The target is a DUF218 domain-containing protein from Eubacteriales Family XIII. Incertae Sedis.

Target sequence: MDRQVKKEGGKHLTTLEESRYTKAKPADCALVLGASVYVDRKPSPMLKDRLDRGIELYKAGIVKKLLFSGDNGQVEYNEVEAMKEYALKAGVKKKDIFLDHAGFSTYESVYRAKSVFAVKSMIVVTQQYHEYRALYTGEKLGLEVEGIPAEDVTYRGQTMRDLREVLARAKDMGKCMYEPEPTFLGDVIPISGDGRKTW

Starting minibinder sequence: QNTLLRILQTVFKLWIEFKKTGDKKLIEKKAQKEYKKIYREIKKDKTLSPAEKHHYTRILEIEFVYLVKKVRRQ

Computed backbone of the complex, before any changes:
């Protein structure tokens, strides 16, 4: 299971440079996945690296919009709001920022990108160890997906994250077989529209 | 009658039941059921404009997500 997810997901890994030469048109969005941790009410180094990559793709014109999703954050730290504020400070247009408040897991974030935000094509932004599972899920749910990993430095607790990832890959492979609905579904808010409707 | 009050009362009731039972899975199941019920009520409400329906479905989602996050964190 783990090897199959890495193999099938890994087919979709690319780089910013390669994407600029091979894509005929921008993807609908970059899906920037939350890291589930914070430091002193601020984005963790891991989340900052993801945000920086996503913003880089947006500014390069490789993606049209940013979709921020996370099953994370304490009530005291609203991760998607912090991601939004980070992107605003970086000069991303308000209308181009979409927030998914109800992505409780990687599986749900990818599912909701398709079902809630009507995304057809996306570039997934997370660290490489996590990309395989997200890309596998995107492919199995019928999305056109590529992954351009965030900066991949060793973070505290990486060995435990690697172990948890093996189990998560098996679990999400199983979910892709029967495609359970997310915890919550609702109105379609097209990624082509105004991201402020999600705020 | 009041859509906002309906949403907030339901979330509060589920939170109180969680504090009494401690049963995360039960409360998450009930939250999903009540969410779908209220969502349908909002969509069918002839007194709400399209903009109001969007507004209340956004509040509904945010409040229920907050509830489930609180429950899971315990």
């Amino acid at each position: 299971m783990d090897r199959q997810v890495k193999k099938e997901g890994g087919k979709h890994l690319t780089t910013l440079e390669e994407s600029r030469y091979t894509k005929a048109k921008p993807a609908d969005c970059a899906l920037v996945l939350g890291a589930s941790v914070y430091v002193d009410r601020k984005p963790s180094p891991m989340l900052k690296d993801r945000l920086d990559r996503g913003i880089e793709l947006y500014k390069a014109g490789i993606v049209k919009k940013l979709l921020f999703s996370g099953d994370n954050g304490q009530v005291e730290y609203n991760e998607v709001e912090a991601m939004k504020e980070y992107a605003l400070k970086a000069g991303v247009k308000k209308k181009d920022i979409f927030l998914d408040h109800a992505g409780f897991s990687t599986y749900e974030s990818v599912y909701r990108a398709k079902s809630v935000f009507a995304v057809k094509s996306m570039i997934v932004v997370t660290q490489q160890y996590h990309e395989y599972r997200a890309l596998y899920t995107g492919e199995k749910l019928g999305l056109e997906v590529e992954g351009i990993p965030a900066e991949d430095v060793t973070y505290r607790g990486q060995t435990m994250r690697d172990l948890r990832e093996v189990l998560a890959r098996a679990k999400d492979m199983g979910k892709c077989m029967y495609e359970p609905e997310p915890t919550f579904l609702g109105d379609v808010i097209p990624i082509s529209g105004d991201g402020r409707k999600t705020w | 009658q009041n859509t906002l009050l309906r949403i907030l009362q339901t979330v509060f009731k589920l939170w109180i039941e969680f504090k009494k039972t401690g049963d995360k899975k039960l409360i998450e199941k009930k939250a999903q059921k009540e969410y779908k019920k209220i969502y349908r009520e909002i969509k069918k409400d002839k007194t709400l404009s399209p903009a109001e329906k969007h507004h209340y479905t956004r509040i509904l989602e945010i409040e229920f997500v907050y509830l489930v996050k609180k429950v899971r964190r315990q």

Every structure and outcome here is a computed view of the interface, not a lab measurement.

With Y39N and V65K, the binder's predicted affinity falls sharply below that of the starting design, our first baseline. Binder Y39 normally lies against target G186 and hydrogen bonds to D187, while binder V65 sits among target H101, A102, F104 and F184. The mutant cannot be placed reliably. Burying a lysine among those rings could be costly, but so could shortening residue 39.

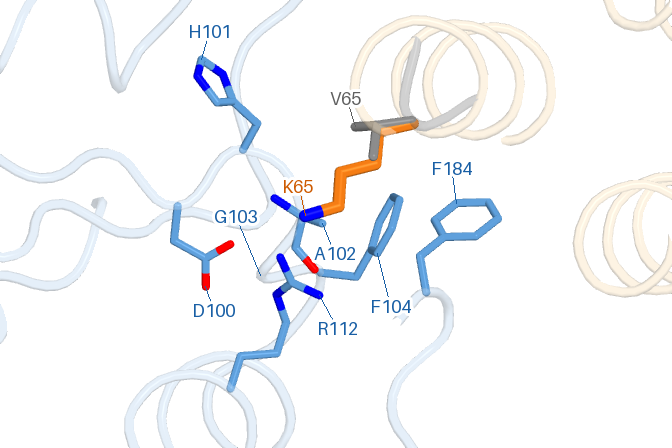
V65K overlaid on the earlier pose, with the old side chain gray, the new one orange, and target residues including H101, F104 and F184 blue. In every panel, a dashed line is a polar contact in that particular model; the text counts only contacts that most of the models share.

Next is A31Y, which gives a much looser predicted binder than the baseline. A31, on binder helix 2, only grazes target F184, and with tyrosine there no convincing bound arrangement emerges. A large ring may be hard to accommodate so near that target loop.

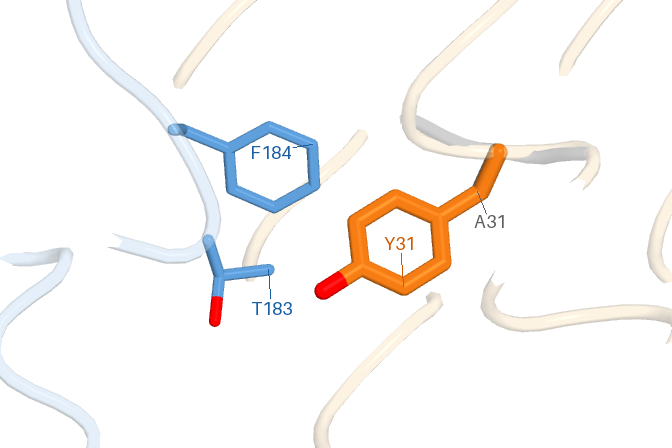
A31Y overlaid on the earlier pose, beside target T183 and F184.

In the presence of K69R, predicted binding appears enhanced. The lysine, on binder helix 3, simply rests on target F104. Arginine keeps that contact, packs against target D71 and G73, forms a salt bridge with D71, and hydrogen bonds to N72 and the backbone of H101 and G103. Its flat guanidinium group donates hydrogen bonds in several directions, which probably suits these loops. K69R joins the baseline.

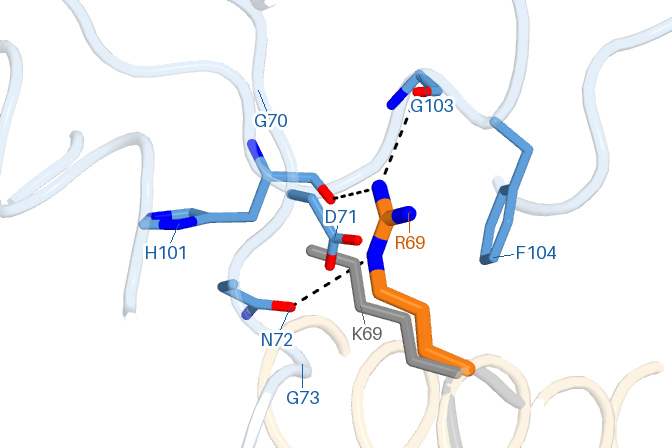
K69R with target D71, N72, H101, G103 and F104.

For R58M with V65S, the predicted binding call is an improvement, and both changes are carried forward. Binder M58 still touches target T198 but gives up the arginine's packing on I189 and its hydrogen bonds to the K197 and T198 backbone. Binder S65 stays against target A102 and F104 but loses F184. The contacts don't explain the gain, and neither change can be credited alone.

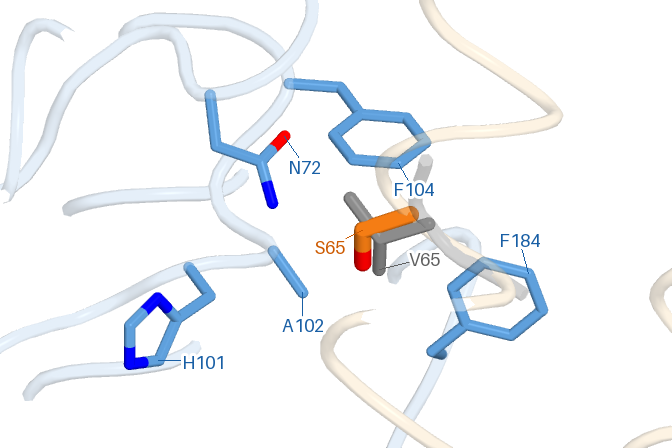
V65S with target H101, A102, F104 and F184.

With A31M, S65M and R69K, the computed affinity drops steeply, and the binder has no dependable placement. Going back to lysine undoes the favorable arginine that ties into target D71, N72 and the nearby backbone. The methionines may also crowd target F184 and F104, where the baseline presents small side chains.

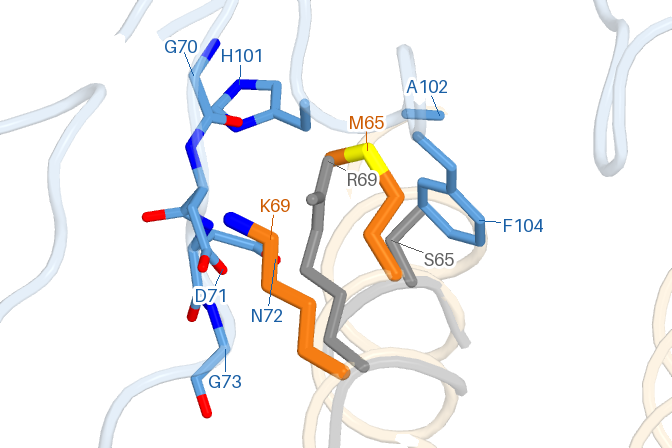
R69K and S65M overlaid on the earlier pose, near target D71, N72, A102 and F104.

The next mutant combines I62T, Y66F and R73Q, and is predicted to bind more loosely than the baseline. Binder T62 still meets target H101, and binder F66 keeps target G73 while adding V75. The clearest loss is at binder position 73: arginine makes a salt bridge to target D71, bonds to the G73 backbone and lies against Q74, whereas glutamine only brushes them. That is a plausible cause, though it isn't isolated.

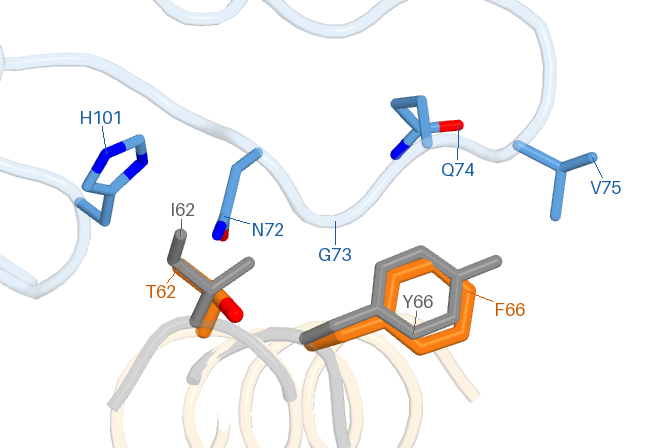
Y66F and I62T with target G73, V75 and H101.

When Q32V and Y35I are present, modelled binding appears greatly diminished, with no trustworthy bound structure. In the baseline, binder Q32 hydrogen bonds to the backbone of target T183, and binder Y35 covers target F184 and L185 while bonding to the L185 backbone. Valine and isoleucine are shorter and lack polar tips, so helix 2 probably loses its hold on this loop.

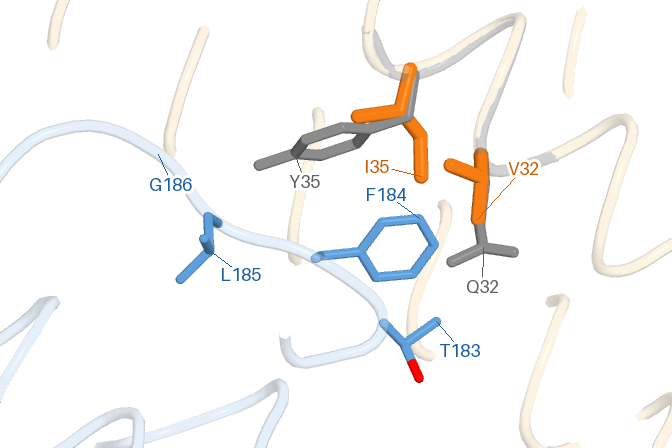
Y35I and Q32V overlaid on the earlier pose, along target T183 to G186.

For K43N plus K70Q, the prediction is essentially unchanged binding, so the baseline stays. Binder position 43 loses its salt bridge with target D187, while binder Q70 gains a hydrogen bond to the backbone of target G73. Either these effects offset each other or neither matters much, as is common for exposed polar contacts that compete with water.

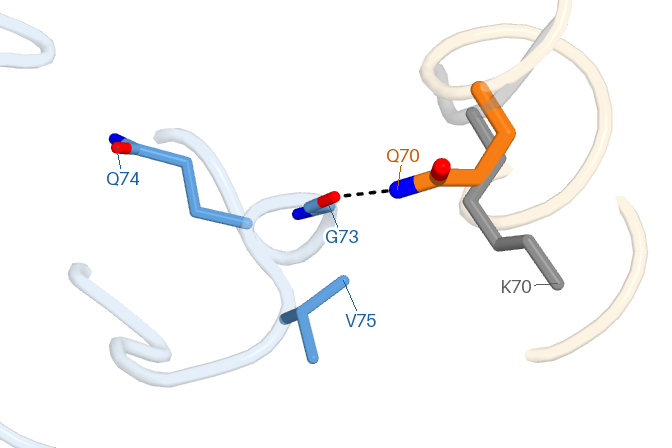
K70Q with target G73, Q74 and V75.

With K19L and K70R, the expected affinity rises, and both enter the baseline. Binder K70 only skims target G73, whereas the arginine settles against target V75. Position 19, on binder helix 1, has no lasting target contact before or after. The new packing is the visible difference, but an indirect effect of leucine on the binder's fold is also possible.

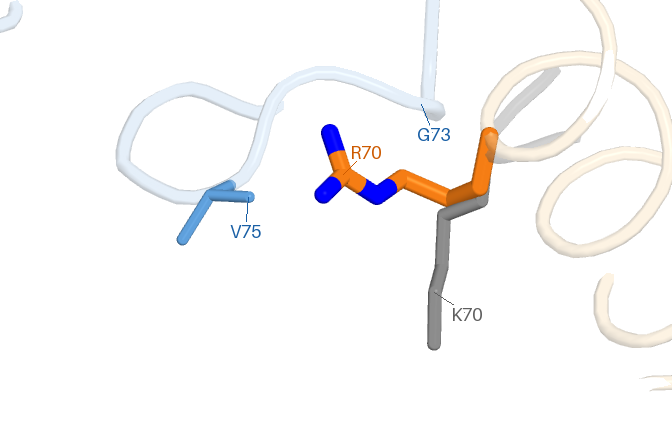
K70R with target G73 and V75.

Y39H comes next, and the mutant is predicted to bind about as tightly as the baseline. Histidine preserves the packing on target G186 and the hydrogen bond to D187, so a smaller polar ring seems able to do the tyrosine's job. The baseline keeps Y39.

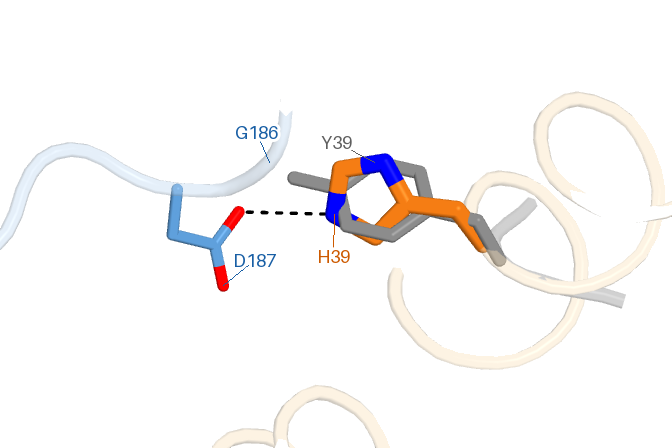
Y39H with target G186 and D187.

In the presence of H54Y, computed binding appears far weaker. Like the histidine, binder Y54 lies against target I189 and K197 and bonds to the K197 backbone. Elsewhere, binder Y39 loses its packing on target D187 and binder M58 loses target T198, although binder T57 gains a hydrogen bond to target D187. The larger ring may disturb its neighbors' fit, but these modest shifts don't fully explain so large a drop.

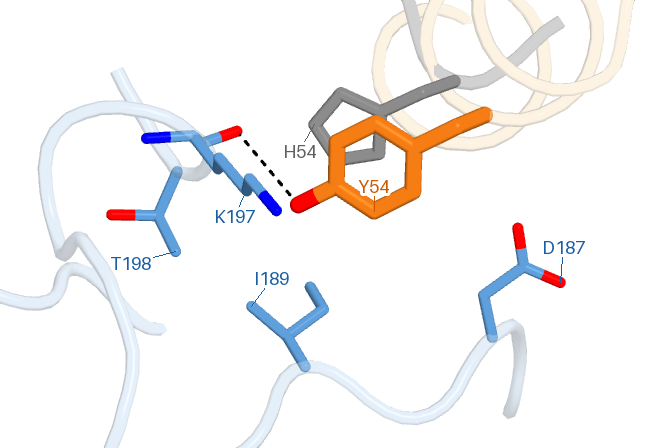
H54Y with target D187, I189, K197 and T198.

For Y39H, Y66A and R72H together, the call is much weaker predicted binding. The binder shifts on the target, its residues 39 and 66 lose steady contact, and its H72 no longer rests on target F104 as the arginine does. Since Y39H alone is tolerated, suspicion falls on the changes at 66 and 72, or on the combination.

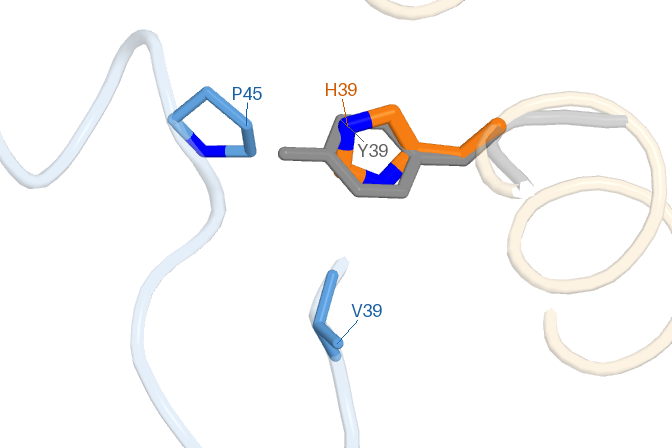
Y39H with target V39 and P45, the old binder overlaid on the new pose.

With H54W, Y66T and R69S, predicted affinity falls a long way, and the binder's position becomes uncertain. Serine is too short to reproduce the arginine's network around target D71 and N72, and threonine removes the ring lying on target G73. Tryptophan also enlarges binder position 54, where tyrosine is already unfavorable. Any of these could contribute.

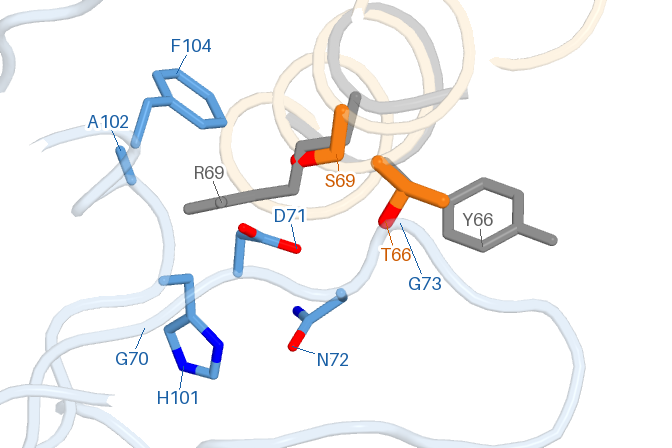
R69S and Y66T with target D71, N72, G73 and F104.

The pair Q32T and S65T yields a far looser binder in the prediction. Binder T32 loses the glutamine's packing and backbone hydrogen bond at target T183. Binder T65 keeps target A102 and F104 and adds F184, while the binder's I62 backbone loses a hydrogen bond to target N72. Similarly shaped valine fits at 65 in the starting design, so the lost reach at 32 is a reasonable suspect, though unproven.

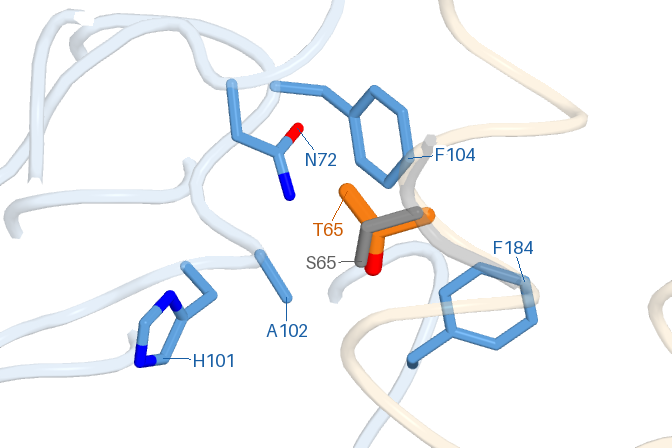
S65T with target N72, A102, F104 and F184.

With A31Y, E61Y and Y66N in place, modelled binding appears strongly diminished. Binder Y61 trades a salt bridge with target R112 for hydrogen bonds to D100, R112 and the H101 and A102 backbone, and binder Y31 meets target F184. However, binder Q32 comes away from target T183, and binder position 66 leaves target G73. New contacts need not add up to a better interface, and A31Y is already unfavorable alone in the starting design.

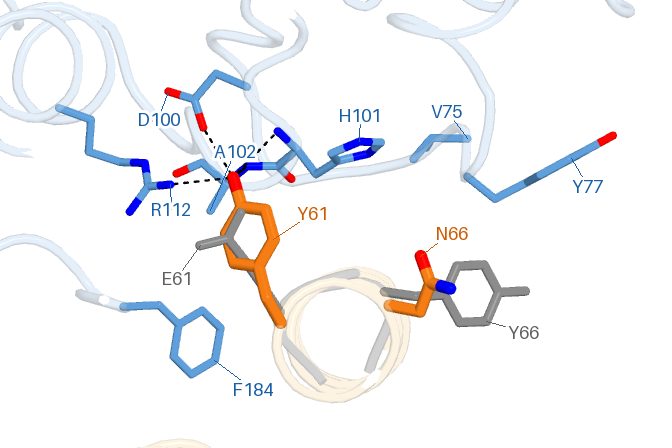
E61Y and Y66N with target Y77, D100, H101, A102 and R112.

For R69M alone, the predicted call is weakened binding. Methionine still packs against target D71, N72, G73 and F104, but makes neither the salt bridge nor the arginine's hydrogen bonds. Because the packing partners are preserved, this comparison suggests that the charged, hydrogen-bonding tip matters beyond simply filling the space.

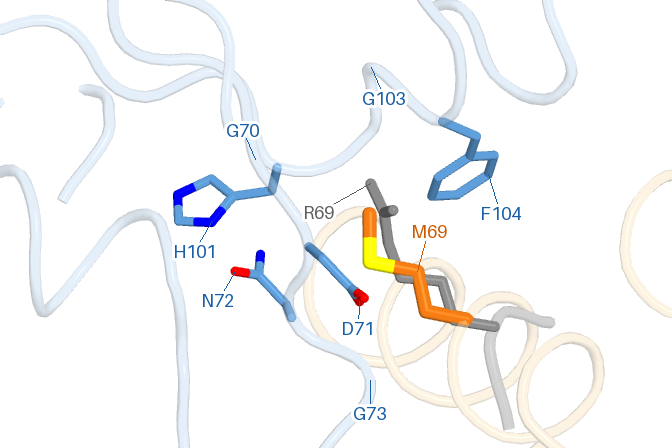
R69M with target D71, N72, G73 and F104.

With Y35T, I62T and R69V, the expected affinity plunges, and no reliable complex is found. Valine offers neither the reach nor the polarity of binder R69, and threonine at 35 removes the ring against target F184 and L185. Both helices probably lose support at once, and the part played by I62T can't be separated out.

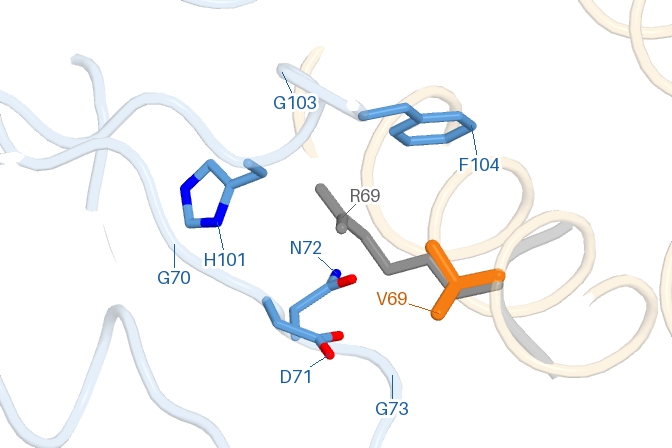
R69V overlaid on the earlier pose, near target D71, N72, H101 and F104.

Combining Y35F, Y39H and E61L gives a tighter predicted binder than the baseline, and all three are kept. Binder F35 loses the hydrogen bond to target L185 but packs against F184 and G186, while binder H39 maintains the bond to target D187. Binder E61 pairs with target R112 but also sits near the like-charged D100. Leucine gives up both the attraction and the repulsion, keeps target A102 and adds F184. That trade plausibly helps, though no mutant tests it alone.

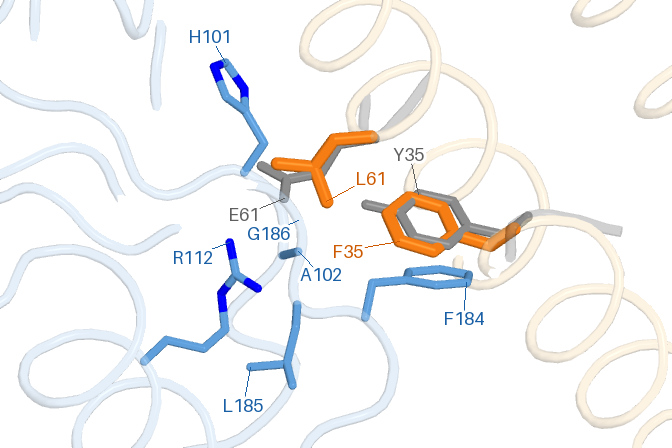
E61L and Y35F with target A102, R112, F184, L185 and G186.

This last mutant is the best overall, with a confidently modelled interface and far better predicted binding than the start. It carries K19L, Y35F, Y39H, R58M, E61L, V65S, K69R and K70R.

Final sequence: QNTLLRILQTVFKLWIEFLKTGDKKLIEKKAQKEFKKIHREIKKDKTLSPAEKHHYTMILLIEFSYLVRRVRRQ

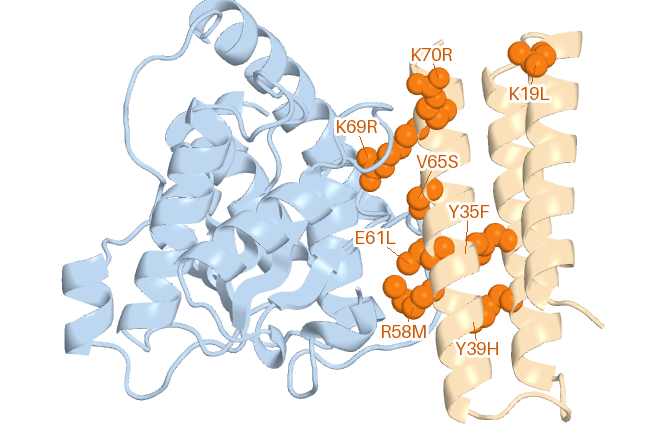
The final complex, with the target pale blue, the binder pale orange, and side chains that differ from the start as orange spheres.

What the predictions favor most clearly is arginine at binder position 69, where it pairs with target D71, bonds to N72 and nearby backbone, and rests on F104. Lysine and methionine both do worse. Binder Y66, R72 and R73 add contacts with the same loops and seem worth keeping. Around target A102, F104 and F184, the favored surface is mostly nonpolar, made of binder F35, L61, F64 and V68, with a small serine at 65.

Along target T183 to D187, the predictions favor a glutamine at binder position 32 that reaches the backbone, and a hydrogen-bonding ring, tyrosine or histidine, at 39. Histidine is preferred at binder position 54, against target I189 and K197. The salt bridges from binder positions 43 and 61 appear dispensable, at least in the combinations tried.

The clearest things to avoid are tyrosine at binder position 31 or 54 and the loss of arginine at 69. Long side chains at 65 and short, branched ones at 32 or 35 also fare badly in the predictions, though that evidence comes only from mutants with several changes.